User: My target is bacterial spermidine synthase, possibly just one domain of it, and my binder is a nanobody.

Target sequence: MKKSFDHVLTESGFTILNFMEHFFQPQGYTAIWLLGESHFALHTFPEENKTYIELSSCNEQMYDLFIKLIKLPVLKES

Starting nanobody: EVQLVESGGGVVQPGGSLRLSCAASGFTSSDYFSYWYRQAAGIERELIAAILTDGETVYVDSVKGRFTISRDNSENTMYLQMNSLRAEDTGLYYCARMRYDYSDGRSSFIIIWGQGTLVTVSS

In silico complex, binder last:
Amino acid sequence: MKKSFDHVLTESGFTILNFMEHFFQPQGYTAIWLLGESHFALHTFPEENKTYIELSSCNEQMYDLFIKLIKLPVLKES
Amino acid sequence: EVQLVESGGGVVQPGGSLRLSCAASGFTSSDYFSYWYRQAAGIERELIAAILTDGETVYVDSVKGRFTISRDNSENTMYLQMNSLRAEDTGLYYCARMRYDYSDGRSSFIIIWGQGTLVTVSS
């Protein structure tokens, strides 16, 4: 999941400045990417089969491209 | 309460075919994107196919020409037709839906996962 979002963020033009993550016991994962003028956050709730994703950005062009790319799989298989 | 339930997984020989189904219930909005993901043992869950709100389909290169995503216009079921299966296609297959939400100057997305259906490609 981190690898896929790193790709989508960088393809959208965002610069990833820092990254923090936490794995909860017995389950659950939280991560935040610090971007140039923005942030991207990921929260999983496996017990509810849900993942919450949040993008806050002041850069409209990068934001719009992120929205398009998250709709499409742009990852290459290695 | 929203829910996705996959079915149609099983054991199949290389070169064989399977059709996976994803039944959706409890969704009140049509504003979502539908996906198939797969997870092989020890590997991060990976996106393999998507169907967009306008019906456009997208595939990763490793499944193009072999897999077809589709949906029933009565609109609670999505499918993945898998042909020419290979050992590398073995894994747990998840359907997912993503809803986009905009609130308070923030964009948020909610991904709802199914529990997965196992596909084993083995002789």
């Amino acid at each position: 999941m981190k690898k896929s979002f790193d790709h989508v963020l960088t393809e959208s033009g965002f610069t990833i400045l820092n990254f923090m993550e936490h794995f909860f016991q017995p389950q659950g994962y939280t991560a935040i990417w610090l971007l140039g003028e923005s942030h991207f956050a990921l929260h999983t709730f496996p017990e509810e089969n849900k993942t919450y994703i949040e993008l806050s950005s002041c850069n409209e062009q990068m934001y719009d491209l992120f929205i398009k790319l998250i709709k499409l799989p742009v990852l290459k298989e290695s | 309460e929203v829910q996705l339930v996959e079915s149609g997984g099983g054991v199949v020989q290389p070169g064989g075919s399977l059709r996976l189904s994803c039944a959706a219930s409890g969704f009140t909005s049509s504003d979502y994107f539908s996906y198939w993901y797969r997870q092989a043992a020890g590997i991060e869950r990976e996106l393999i196919a998507a169907i967009l709100t306008d019906g456009e389909t997208v595939y990763v290169d490793s499944v193009k020409g072999r897999f077809t995503i589709s949906r029933d216009n009565s609109e609670n079921t999505m499918y993945l037709q898998m042909n020419s299966l290979r050992a590398e296609d073995t894994g747990l297959y998840y359907c997912a839906r993503m809803r986009y939400d905009y609130s308070d100057g923030r964009s948020s997305f909610i991904i709802i996962w199914g529990q997965g259906t196992l596909v084993t490609v083995s002789s």

How does the starting design sit on the target?

Advisor: Mainly through CDR3, which runs alongside a target strand. Nanobody S107, F109, I111 and framework W113 pair their backbones with target L55, I53, T51 and N49. Nanobody F109 also reaches the target helix at F66, I67 and I70, while CDR1 and CDR2 meet target K71 and L72. Numbering is sequential along each chain, not an antibody scheme. Every structure and binding outcome here is computed, not measured.

User: What does G105→L/S107→R/I112→Q do to the nanobody?

Advisor: It is predicted to bind worse. S107 originally hydrogen-bonds to target Y63, I112 rests against target K50, and G105 grazes target S56. The variant cannot be placed reliably, so its contacts are unknown and no single substitution can be blamed.

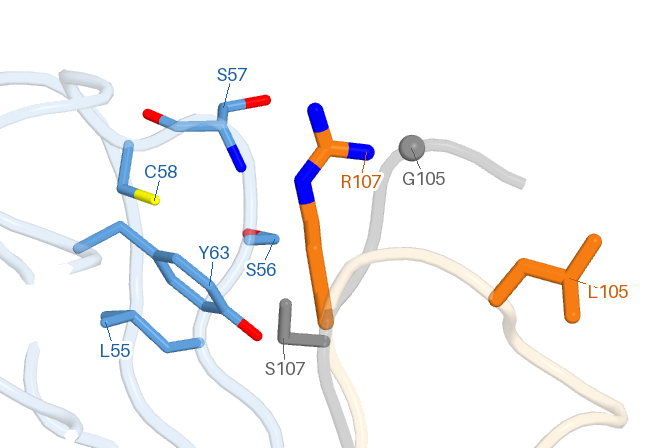
S107→R and G105→L near target L55, S56, S57, C58 and Y63, with old side chains gray, new ones orange and target residues blue. Only one of the repeated predictions is pictured each time, with dashes for its possible hydrogen bonds; the description keeps to bonds found in a majority of the models.

User: What about F109→P?

Advisor: The calculation disfavors it, and no dependable binding arrangement emerges. Proline lacks both an amide hydrogen for pairing with target I53 and an aromatic ring to lay against the helix, and either loss could matter.

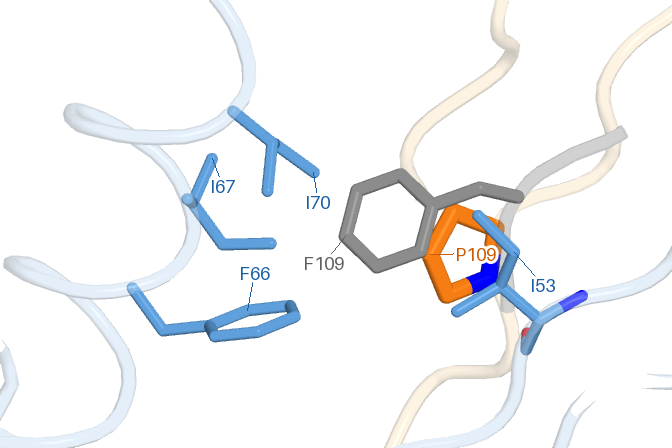
F109→P beside target I53, F66, I67 and I70.

User: And D104→P/F109→W/I112→H?

Advisor: The modelled interface improves, making this the best design so far. W109 keeps the phenylalanine's contacts and adds target L55, plausibly filling the hydrophobic space more fully. H112 stays against target K50, and position 104 has no steady contact before or after. Backbone hydrogen bonds also appear from nanobody S103 and R106 to target Y63, and from G105 to target S57. Proline may stiffen the loop, but this variant cannot divide the credit.

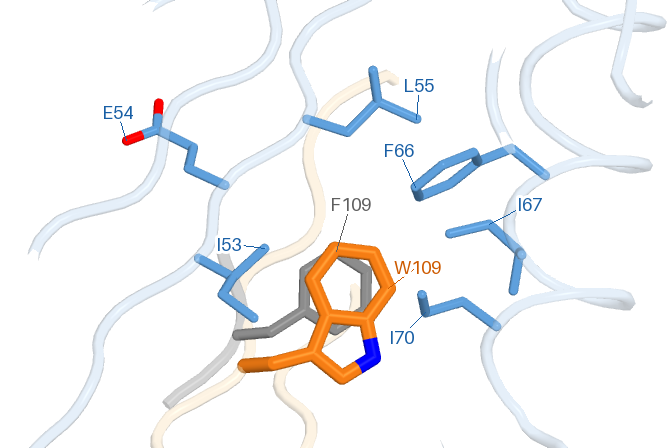
F109→W among target I53, E54, L55, F66, I67 and I70.

User: From there, how does V58→H fare?

Advisor: It is predicted to be helpful and is carried forward. Valine at this CDR2 position makes no lasting contact, whereas the longer histidine reaches target L72, which probably explains the gain.

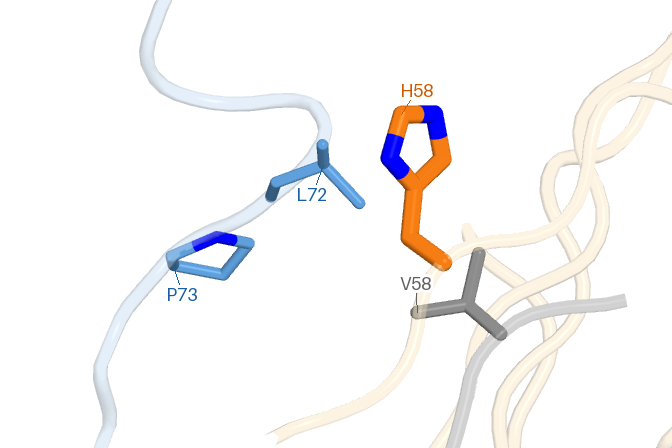
V58→H near target L72 and P73.

User: What happens with F33→D in CDR1?

Advisor: Predicted binding is about the same, so F33 stays. A salt bridge replaces ring contact with target K71, while nanobody S103 loses its bond to target Y63. Gains and losses may simply cancel.

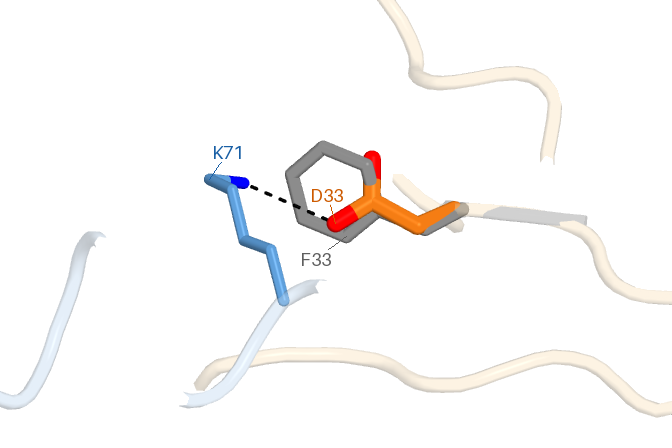
F33→D beside target K71.

User: And H112→I?

Advisor: This is expected to be a weaker binder, so histidine remains. Both residues touch target K50, but with isoleucine, nanobody S103 and R106 lose their backbone bonds to target Y63, and contact with target Y52 shifts from S108 to I110. Histidine may help seat the rest of the loop.

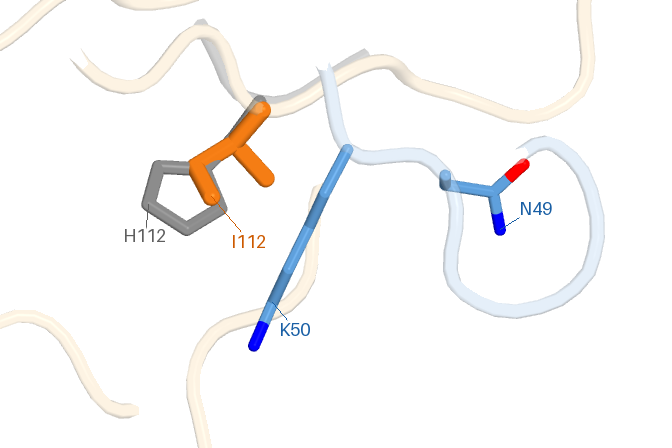
H112→I near target N49 and K50.

User: What does R106→K do?

Advisor: It is predicted to be harmless but no improvement, and is not kept. Lysine preserves the salt bridge to target E54 and the backbone bond to target Y63, although nanobody S103 loses its own. Either positive side chain seems adequate.

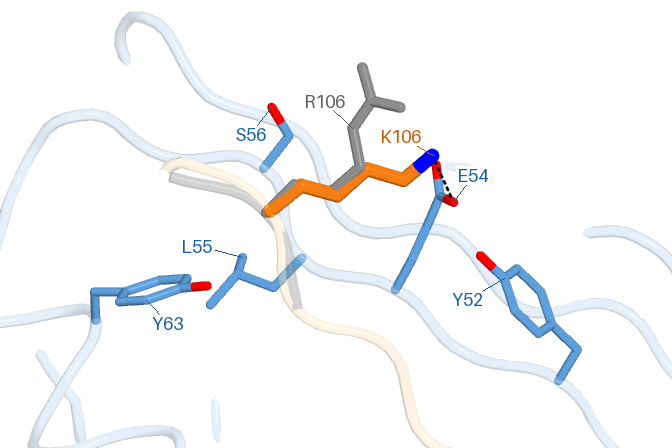
R106→K with target Y52, E54, L55, S56 and Y63.

User: How about G105→Y/S107→A/I110→V?

Advisor: The calculation favors it, and it becomes the best design so far. Y105 retains backbone pairing with target S57 and adds contact with target C58. A107 gives up the serine's hydrogen bond to target Y63 but keeps its backbone bonds and gains target I67, suggesting that a small nonpolar group suits this spot. V110 settles against target K50, which I110 only brushed. Some contacts go, including nanobody Y100 with target I67, and the individual contributions remain unclear.

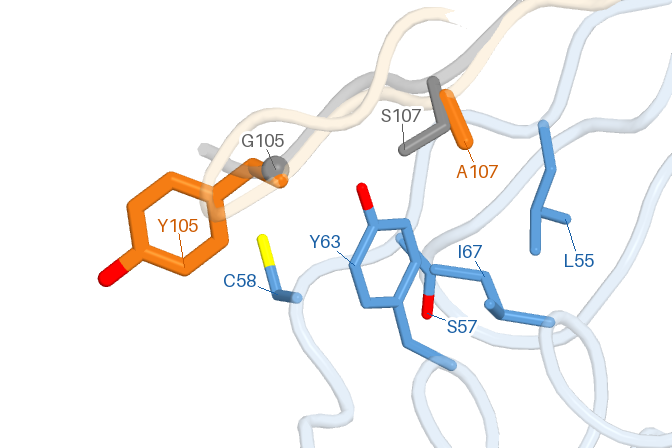
S107→A and G105→Y near target L55, S57, C58, Y63 and I67.

User: What about A50→S/Y105→R/A107→Y?

Advisor: The modelled interface deteriorates sharply. R105 no longer pairs with target S57, and Y107 loses target I67 and the backbone bond to target Y63. Nanobody position 50 hardly meets the target either way. Tyrosine may be too bulky between strand and helix, though it is not tested alone.

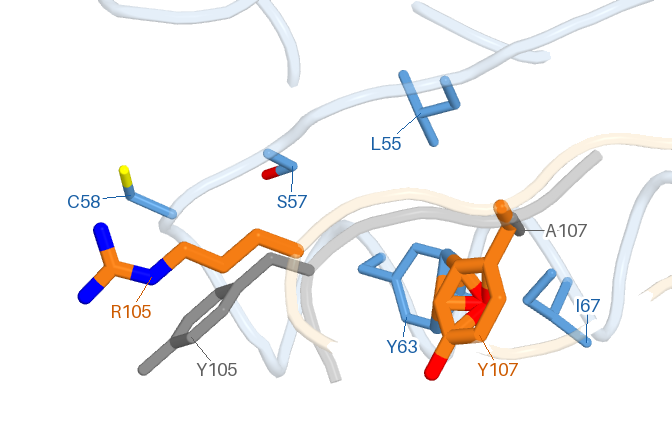
A107→Y and Y105→R near target L55, S57, C58, Y63 and I67.

User: And Y102→A/Y105→V/A107→K?

Advisor: This variant is predicted to bind worse. Positions 102 and 107 both lose target I67, V105 loses target S57 and C58, and K107 lacks the backbone bond to target Y63. Together the substitutions appear to loosen this end of CDR3.

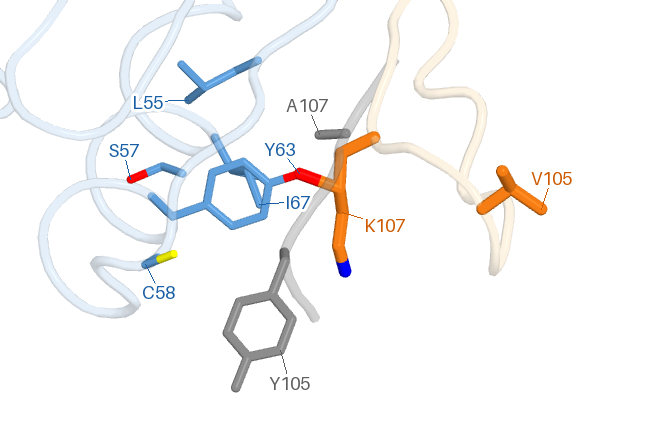
A107→K and Y105→V near target L55, S57, C58, Y63 and I67.

User: What does S103→G do?

Advisor: It is expected to give a stronger binder, and is kept. The backbone bond to target Y63 persists and nanobody Q115 loses a hydrogen bond to target N49, so the contacts do not explain the gain.

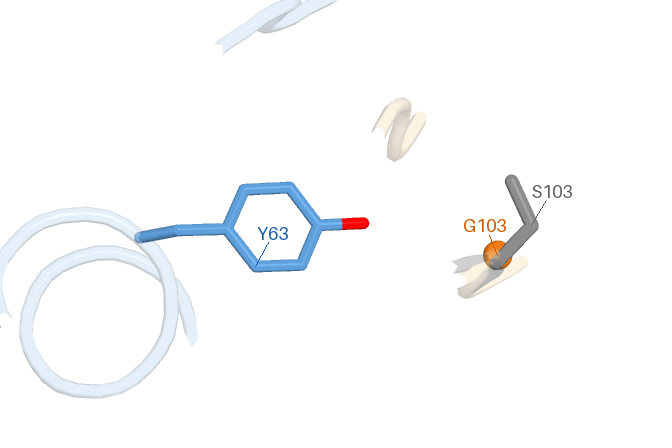
S103→G beside target Y63.

User: How does Y102→R/Y105→P/H112→I fare?

Advisor: It is strongly disfavored by the calculation. R102 trades target I67 for contact with Y63 and a salt bridge with D64, while P105 and I112 keep their predecessors' contacts. However, nanobody G103 and A107 lose backbone bonds to target Y63, and A107 leaves target I67, which may outweigh the new charge pair. H112→I is also predicted to be harmful alone.

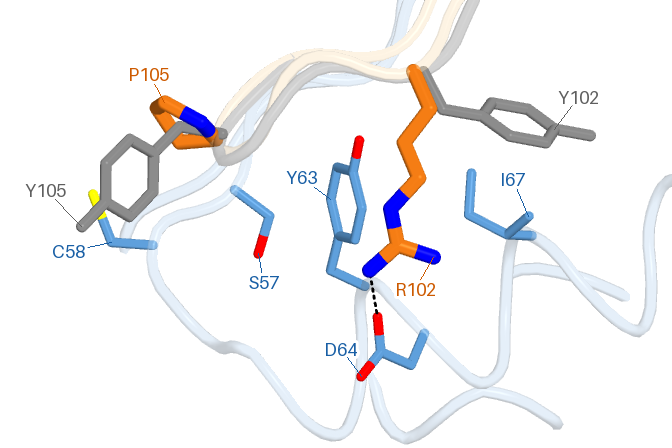
Y105→P and Y102→R near target S57, C58, Y63, D64 and I67.

User: And F33→D/Y100→G/S108→R?

Advisor: This is predicted to bind better and becomes the best design so far. Where S108 touched target Y52, R108 forms a salt bridge with target E54, joining nanobody R106. D33 pairs with target K71, and position 100 has no stable contact in either form. Since F33→D alone makes little difference earlier, the added positive charge or the glycine may be responsible, but neither is isolated.

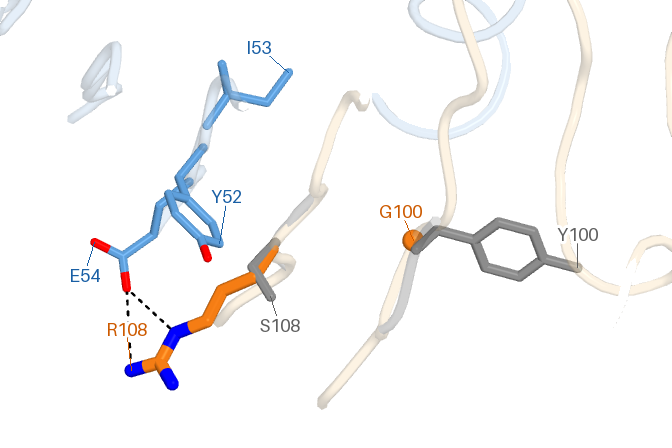
S108→R and Y100→G with target Y52, I53 and E54.

User: What about L52→Y/Y105→H/W109→V?

Advisor: The modelled interface deteriorates. V109 holds only target I53, giving up E54, L55 and the helix residues F66, I67 and I70. Nanobody Y52 leaves target L72 and hydrogen-bonds to the backbone of target K71, and H105 adds a bond to target S57. These polar gains probably cannot replace the large ring.

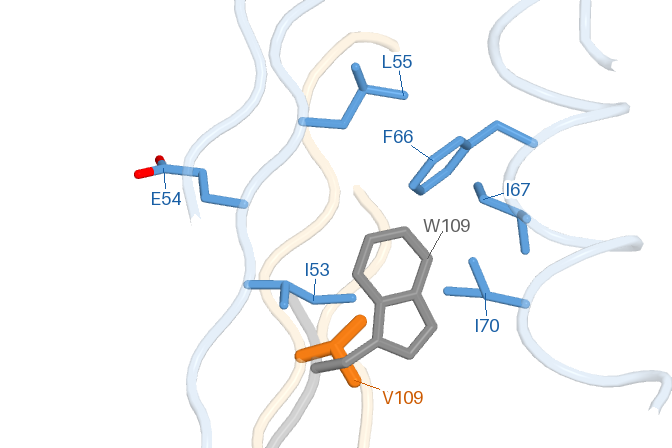
W109→V among target I53, E54, L55, F66, I67 and I70.

User: What happens with Y35→F/Y59→D/Y105→R?

Advisor: The prediction is essentially unchanged, so none is adopted. F35 still lies against target K71 but lacks the hydroxyl that bonded to its backbone. R105 keeps target S57 and adds a bond to the backbone of target C58, perhaps compensating. Nanobody position 59 remains peripheral.

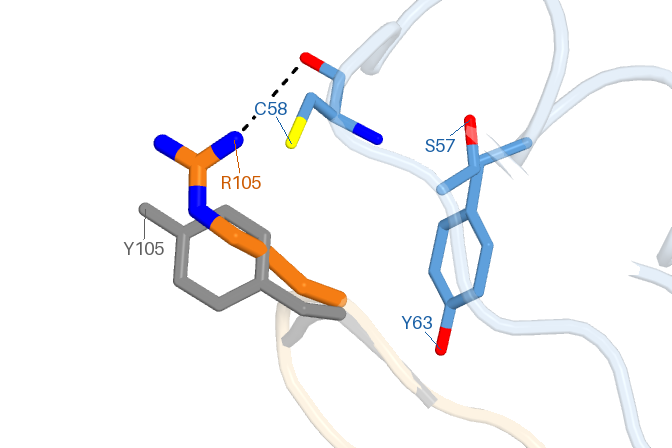
Y105→R near target S57, C58 and Y63.

User: And M98→D/R108→H/H112→W?

Advisor: A much weaker binder is expected. H108 touches target Y52 and E54 but loses the salt bridge. D98 gains one with target K71, which methionine only skimmed, and W112 remains against target K50. The lost charge pair, the cost of partly burying aspartate or the removal of H112 could each contribute.

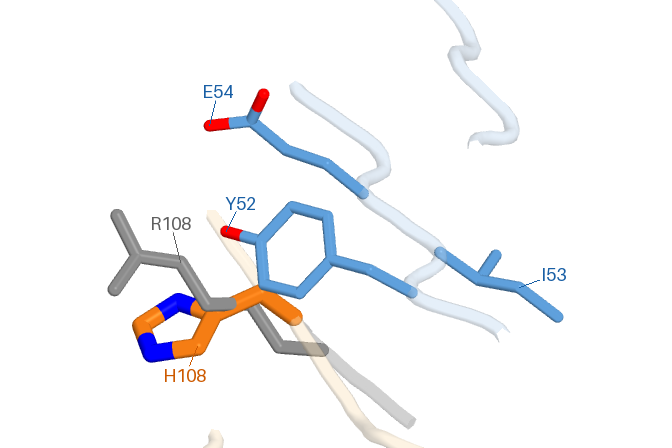
R108→H near target Y52, I53 and E54.

User: How about H58→V/Y105→Q/A107→F?

Advisor: It is predicted to be very harmful. The substituted positions keep their contacts, and only nanobody L47 loses target L75, so the contacts hardly explain so large a drop. Crowding at 107 and undoing the favored H58 are possible causes.

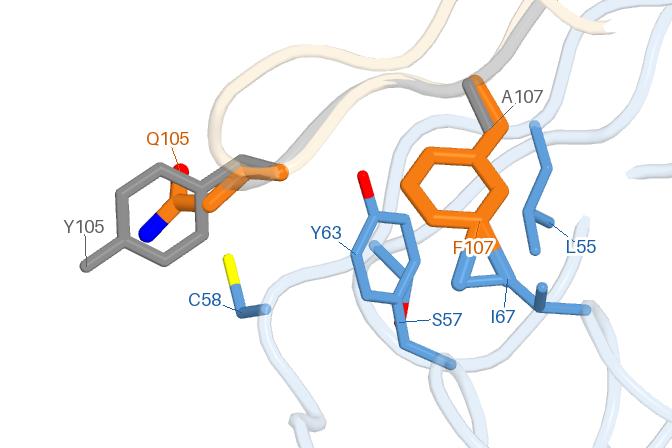
A107→F and Y105→Q near target L55, S57, C58, Y63 and I67.

User: What does Y105→P/W109→F/V110→I do?

Advisor: The calculation disfavors it. F109 loses target E54, L55 and F66, and nanobody A107 loses target I67 and its backbone bond to target Y63. P105 still pairs with target S57, and I110 still meets target Y52. The smaller ring or a proline-constrained loop could be responsible.

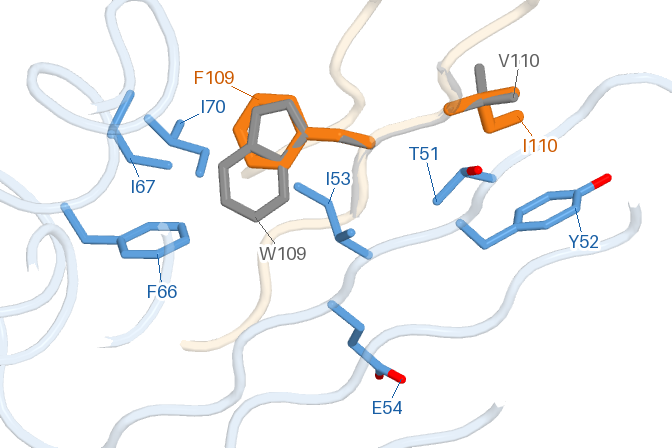
W109→F and V110→I with target T51, Y52, I53, E54, F66, I67 and I70.

User: And V110→I alone?

Advisor: It is predicted to be neutral, so valine stays. Isoleucine keeps target Y52 and adds target K50 without evident benefit. That points to position 105 or 109 as the source of the previous variant's decline.

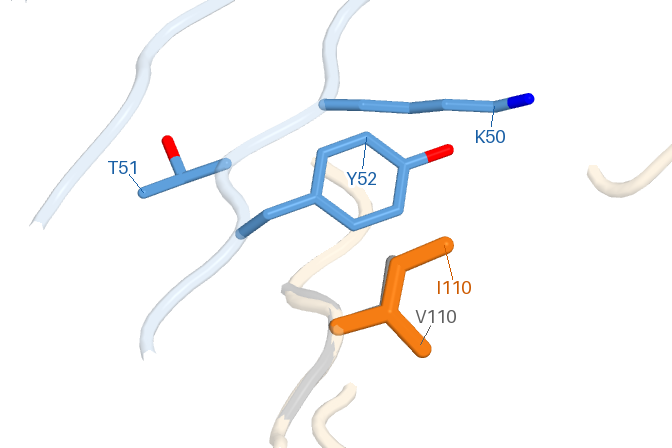
V110→I near target K50, T51 and Y52.

User: Which design is best overall?

Advisor: The one carrying F33→D/V58→H/Y100→G/S103→G/D104→P/G105→Y/S107→A/S108→R/F109→W/I110→V/I112→H. It is predicted to bind far better than the start, with a confidently modelled interface.

Final sequence: EVQLVESGGGVVQPGGSLRLSCAASGFTSSDYDSYWYRQAAGIERELIAAILTDGETHYVDSVKGRFTISRDNSENTMYLQMNSLRAEDTGLYYCARMRGDYGPYRARWVIHWGQGTLVTVSS

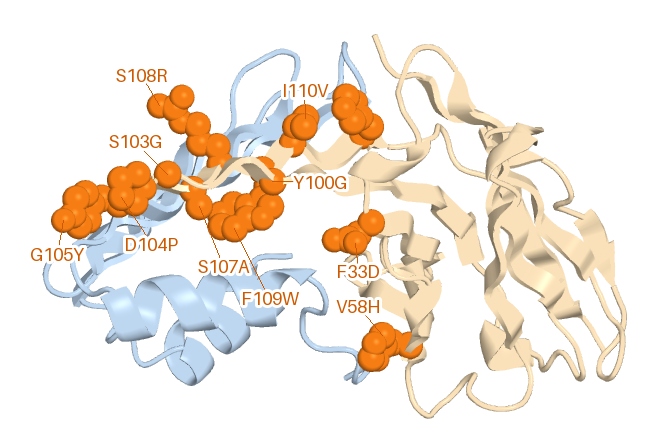
The whole final complex, with the target pale blue, the nanobody pale orange and side chains that differ from the start as orange spheres.

User: So what does this target want from a binder?

Advisor: The predictions favor a CDR3 that pairs its backbone along target N49 to S57 while holding the helix at target Y63 and I67. On the nanobody, they favor tryptophan at 109 to span strand and helix, a small residue at 107, and positive side chains at 106 and 108 facing target E54, although most of that evidence comes from combined substitutions. Single substitutions support histidine at 58 and 112 and glycine at 103. Position 110 accepts valine or isoleucine, and position 33 can meet target K71 with a ring or a negative charge.

The calculation disfavors proline at 109, and variants that shrink 109, put a bulky residue at 107 or place proline at 105. It also tends to disfavor changes that strip backbone bonds to target Y63 from nanobody positions 106 or 107, even when a new salt bridge forms elsewhere.